Q: What is the target, and where is its site?

A: It is a C-type cytochrome from Saccharospirillaceae, possibly just one domain. The site combines a helical stretch with loops rich in arginine. Structures and binding outcomes here are all computed, and none has been tested experimentally.

Q: Here is the target: MMRQCSKIFLLLLLSSGVFATEFAPGEVVQRFCASCHARGIAGAPRSGDVSDWSARLAQHSFDEIAERGWQGSRRMPPKGYCQRCSYDDFVAALEEMLPQQLLP

And the starting design, a 77-residue minibinder: PEYIVELIEKYAEIINGVPVKEIAKYYDELAAELKKFSPEEKKIAAEVLKEFRDNPEFTNKYRKFRFLIYGLIDLLQ

The two are predicted to dock like this:
Amino acid sequence: MMRQCSKIFLLLLLSSGVFATEFAPGEVVQRFCASCHARGIAGAPRSGDVSDWSARLAQHSFDEIAERGWQGSRRMPPKGYCQRCSYDDFVAALEEMLPQQLLP
Amino acid sequence: PEYIVELIEKYAEIINGVPVKEIAKYYDELAAELKKFSPEEKKIAAEVLKEFRDNPEFTNKYRKFRFLIYGLIDLLQ
């Protein structure tokens, strides 16, 4: 009785621990975000630019910016086109694009 | 004019069909062509872009391009 519970517990642990992201944060930015955010096309805030991101943070919190980019808007596609991203993958990519001095 | 509509539709199709990493190249090409327009041509192009923005048949067909329309309109003002 006790040993069957251990086998089930071990299998569940293997299952529940497997949804680790497939992306390093630099990978998501380079594959999906940089198309618009490297040079700021169509008004996108430029990756690493203090002025661009300070202007956005003056209007919205970091959490609000993350949620708006995840949901998408008229100017930004949902999830930045990253259909395979988890929300955590998206947030990590956003943190990479913010200048270090604007991170919490 | 018909050539303004044709230019915008051409790039809408191209941008919608390329990988995400290539969008910026073709956006820059379209933006450069639009910047060469006379003031009257820019006004017409902005009106064409606004009509496309508000047309669900267009925006559903060109799902990648639709997110660039507002920036292109801003560029023409």

Is the binder swap A24V predicted to enhance affinity?

A: A24, in helix 2, grazes the target's S35, R39 and I41. Predicted affinity is diminished, and the model cannot place the variant reliably. A branched side chain may crowd this spot.

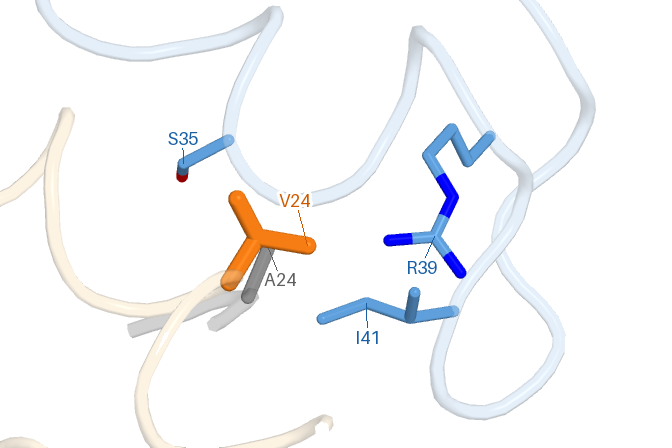
A24V beside target S35, R39 and I41, with the old side chain gray, the new one orange and target residues blue. Only one of the repeated predictions is pictured each time, with dashes for its possible hydrogen bonds; the text counts only contacts that most of the models share.

Q: Where does I23Y land?

A: I23, also in helix 2, rests against the target's Y81. The variant is predicted to land below the starting design, with an uncertain pose. The ring may be too bulky.

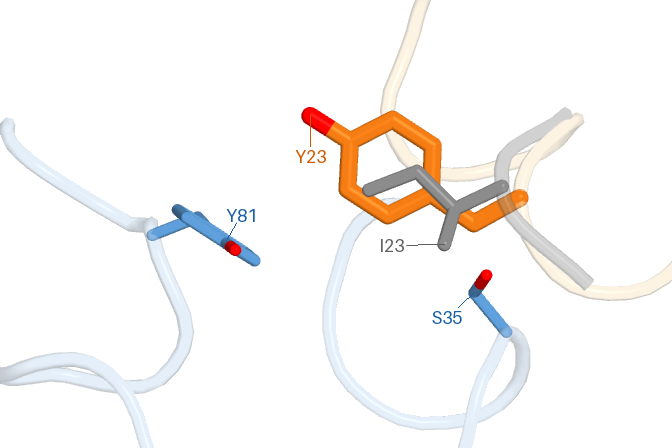
I23Y beside target S35 and Y81.

Q: How would you classify the effect of F67I?

A: F67, in helix 5, lies against the target loop from R74 to P77. Predicted binding decreases. No dependable pose emerges, so the contacts offer no explanation.

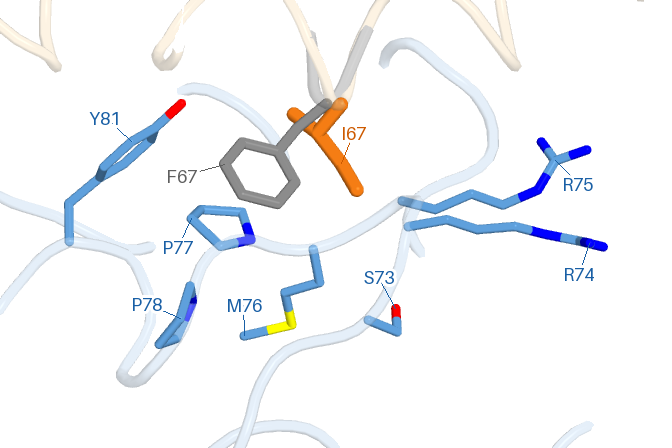
F67I overlaid on the earlier pose, beside target S73 to P78 and Y81.

Q: If we make K64N, do we lose affinity?

A: K64, in a binder loop, touches the target's Y81 and shares a backbone hydrogen bond with it. Yes, predicted affinity falls, and the placement is doubtful. Asparagine may be too short to replace lysine's packing.

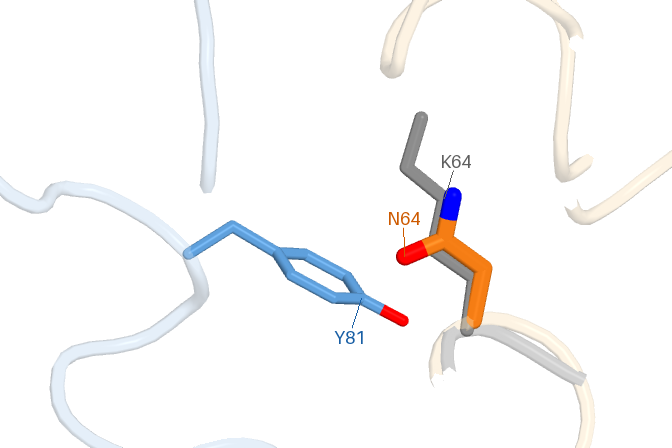
K64N overlaid on the earlier pose, beside target Y81.

Q: Does binding go down after L68V+G71H?

A: In helix 5, L68 brushes the target's I41 and A42, and G71 its A42 and R75. Yes, modelled binding goes down, without a settled pose. Either swap could be responsible.

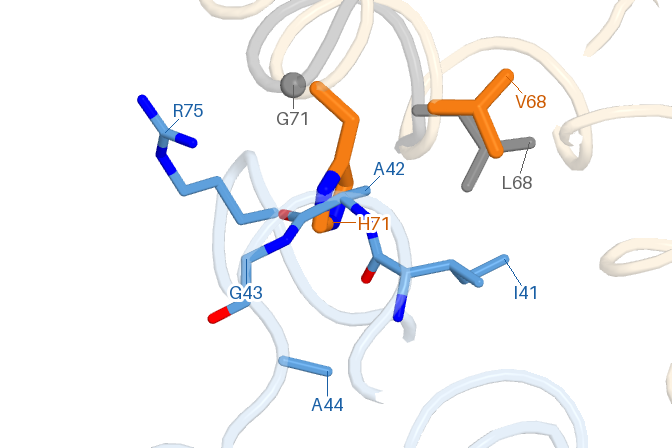
L68V+G71H overlaid on the earlier pose, beside target I41, A42 and R75.

Q: Is D28W a gain, a loss or neutral?

A: D28, in helix 2, forms a salt bridge with the target's R39. It is a predicted loss, with no reliable placement. Tryptophan cannot supply the negative charge, which probably matters.

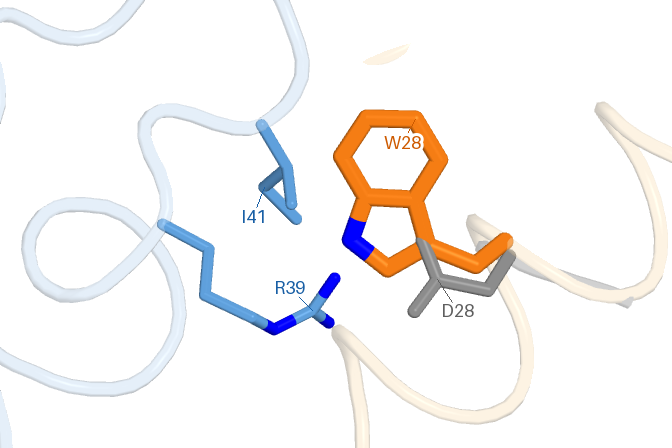
D28W overlaid on the earlier pose, beside target R39 and I41.

Q: Does D74Y enhance affinity?

A: The binder's D74, in helix 5, makes a salt bridge with the target's R75. No, predicted affinity is diminished and the pose is uncertain. Again, an aromatic ring seems a poor substitute for an acid facing arginine.

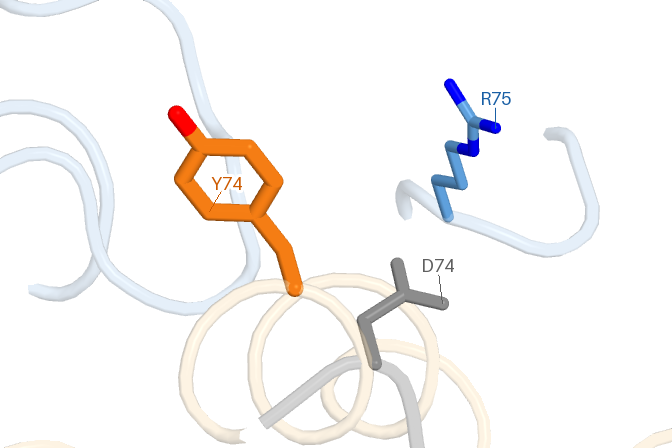
D74Y beside target R75.

Q: Where does I23Q land relative to the best design so far?

A: This again replaces the isoleucine touching the target's Y81. It is predicted to land below, with no trustworthy pose. Together with the tyrosine result, that suggests a preference for a compact, nonpolar side chain.

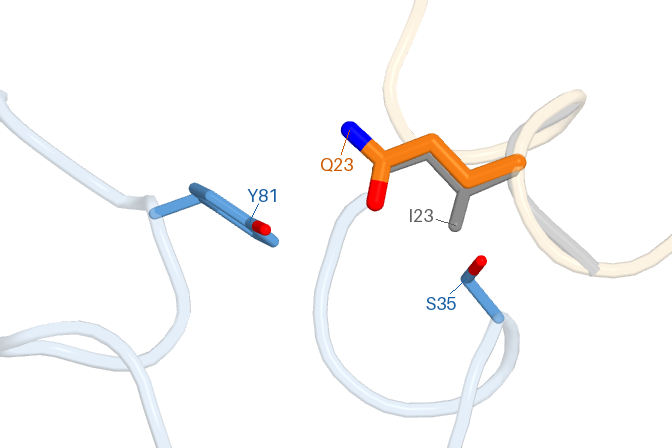
I23Q overlaid on the earlier pose, beside target S35 and Y81.

Q: Does K21E increase binding, decrease it or leave it unchanged?

A: K21, in helix 2, only skims the target's R31 and S35. Predicted binding is essentially unchanged, so lysine stays. Glutamate makes the same faint contacts, apparently too remote for the reversed charge to help.

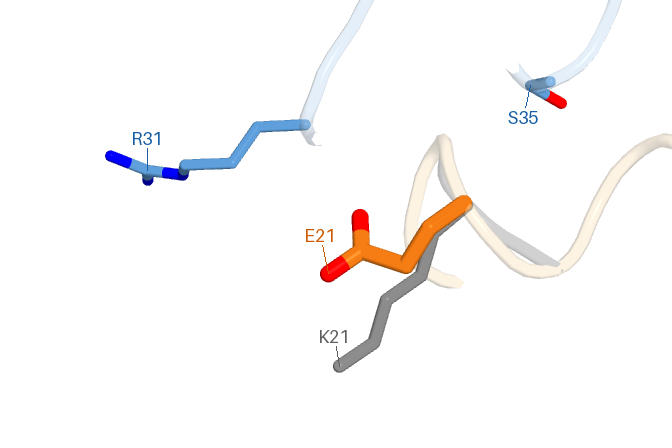
K21E beside target R31 and S35.

Q: Do we lose affinity with Y70W?

A: Y70, in helix 5, leans on the target's R74 and R75. Yes, predicted affinity falls, and the model is unsure of the pose. The larger ring system may fit this loop less well.

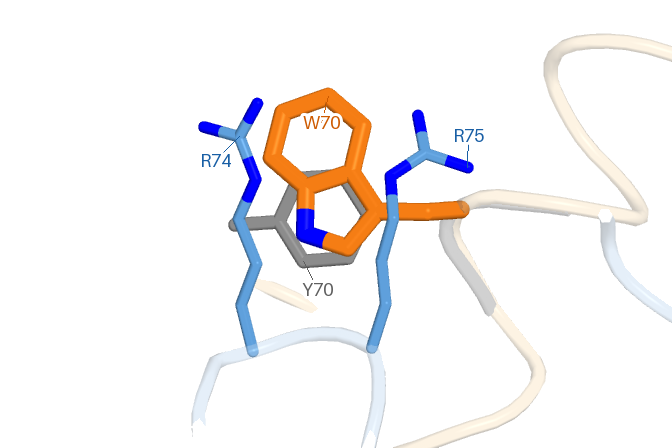
Y70W overlaid on the earlier pose, beside target R74 and R75.

Q: Does P19D+V20F bring binding down?

A: P19, in a loop, has no lasting target contact. V20, in helix 2, touches the target's F32 and Y81 and shares a backbone hydrogen bond with its S35. Yes, predicted binding drops, and the placement is unclear. Phenylalanine could crowd the interface, or losing proline could loosen the loop.

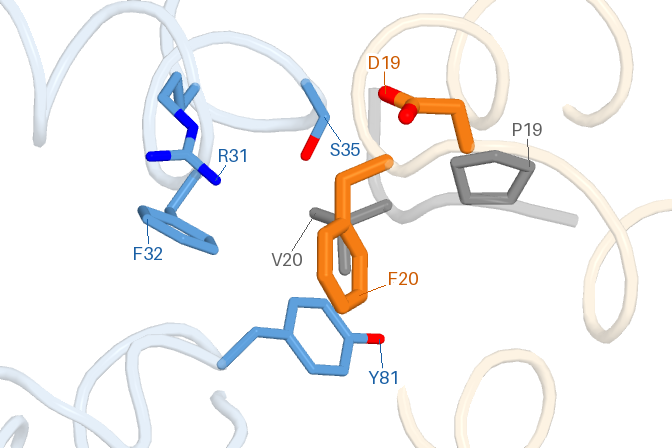
P19D+V20F beside target R31, F32, S35 and Y81.

Q: What label does K21Q get?

A: This replaces the lysine skimming the target's R31 and S35. It is a predicted gain and becomes the best design so far. Q21 nestles against that arginine and hydrogen-bonds to its backbone. Glutamine's amide can donate such a bond where glutamate's carboxylate cannot, which may explain the difference.

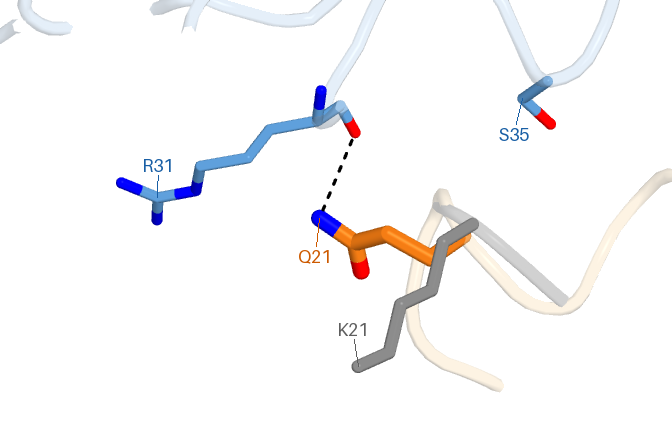
K21Q beside target R31 and S35.

Q: Does Q21D+F67Q enhance affinity over that design?

A: Q21 holds the target's R31, while F67 covers its R74 to P77. No, predicted affinity is greatly diminished, with no credible pose. Aspartate cannot donate the hydrogen bond, but the two swaps' effects cannot be separated.

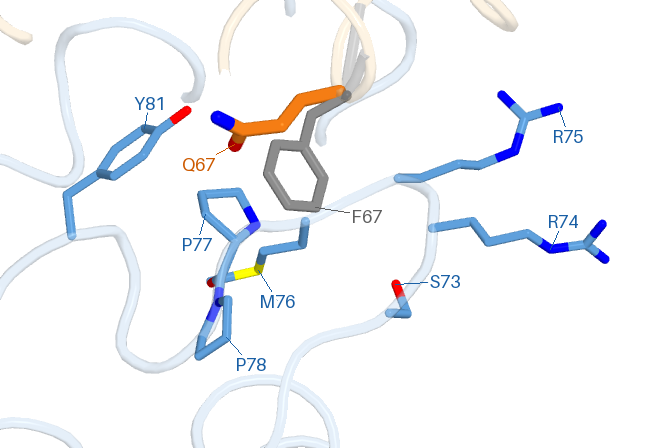
F67Q overlaid on the earlier pose, beside target S73 to P78 and Y81.

Q: Where does I69L+G71P land?

A: In helix 5, I69 has no consistent target contact, and G71 lightly touches the target's A42 and R75. The variant is predicted to land above the best design so far, and both swaps carry forward.

P71 now presses against those two residues, L69 grazes the target's Y81, and the pose shifts. Binder V20, I23 and A24 gain contacts with target A34, S35 and R39, respectively. V20 leaves the target's Y81, and the hydrogen bonds of V20 and Q21 disappear. Proline's compact ring may fill a gap, though neither swap is tested alone.

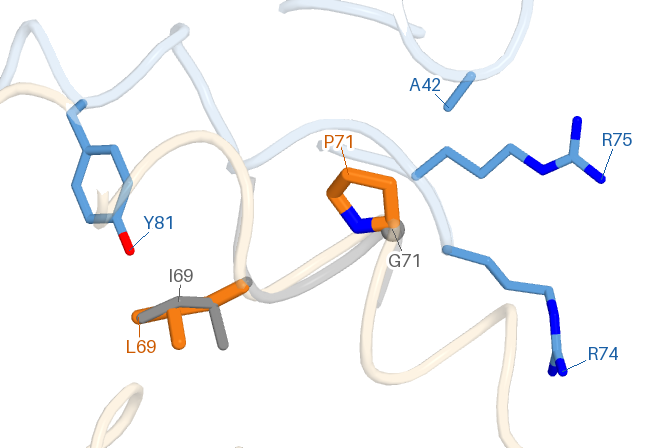
I69L+G71P beside target A42, R74, R75 and Y81, with the old binder overlaid on the new pose.

Q: How would you classify F67G?

A: In the shifted pose, F67 sits against the target's F32, S35 and Y81. Predicted binding increases greatly, making this the best design so far. G67 only brushes the target's P77 and Y81, while binder Y70 gains contact with that Y81. Removing the side chain may let helix 5 settle closer. Isoleucine and glutamine still take up room, and both were tried before the shift.

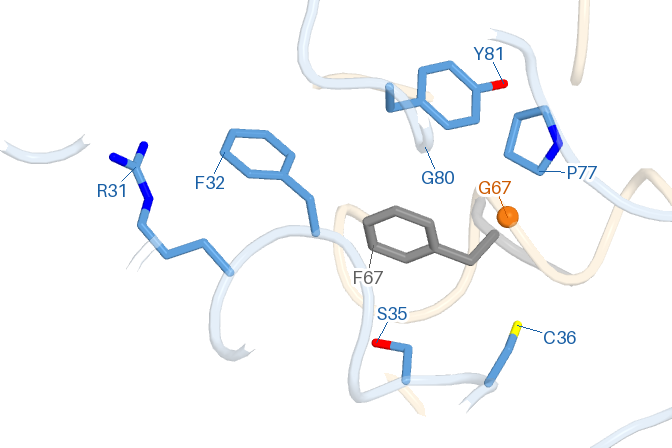
F67G beside target F32, S35, P77 and Y81.

Q: If we make I23F, do we lose affinity?

A: I23 now touches the target's S35 and I41. Yes, predicted affinity falls steeply, so isoleucine stays. F23 keeps the S35 contact but loses I41, suggesting that shape matters as well as nonpolar character.

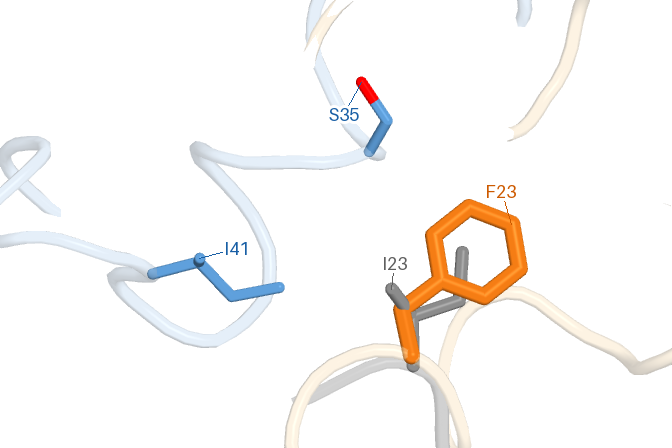
I23F beside target S35 and I41.

Q: Which design is best overall?

A: The one carrying K21Q+F67G+I69L+G71P. It is predicted to bind far better than the start, with a confidently modelled interface.

Its sequence: PEYIVELIEKYAEIINGVPVQEIAKYYDELAAELKKFSPEEKKIAAEVLKEFRDNPEFTNKYRKFRGLLYPLIDLLQ

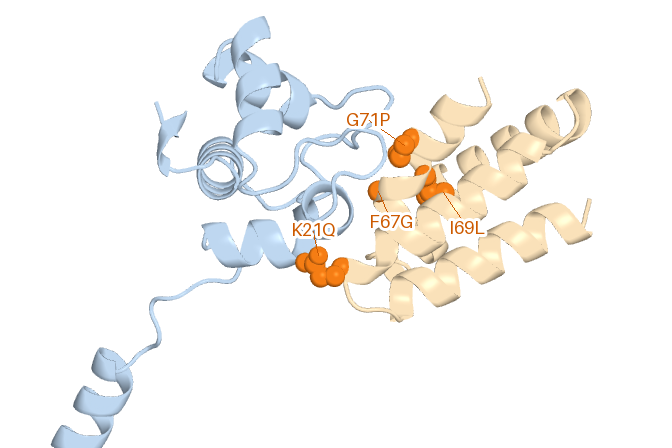
The final complex, with the target pale blue, the binder pale orange and side chains that differ from the start as orange spheres.

Q: What does this target want from a binder?

A: The predictions favor compact nonpolar residues on helix 2, with V20 against the target's A34, I23 against its S35 and I41, and A24 against its R39 and I41. Binder Y27 and L68 also cover I41. Glutamine is favored at binder position 21, although its hydrogen bond vanishes in the shift.

On helix 5, they favor Y70 lying along the target's R74 to P78 and Y81, with glycine at 67 apparently making room. P71, introduced with L69, fits against the target's A42 and R75. The binder's acidic D74 pairs with both R74 and R75 of the target, and its R66 rests on the target's Y81.

The predictions argue against rings or polar groups at binder position 23, extra bulk at 24 or 70, restoring phenylalanine at 67 in this pose, and trading the acids at 28 or 74 for aromatics.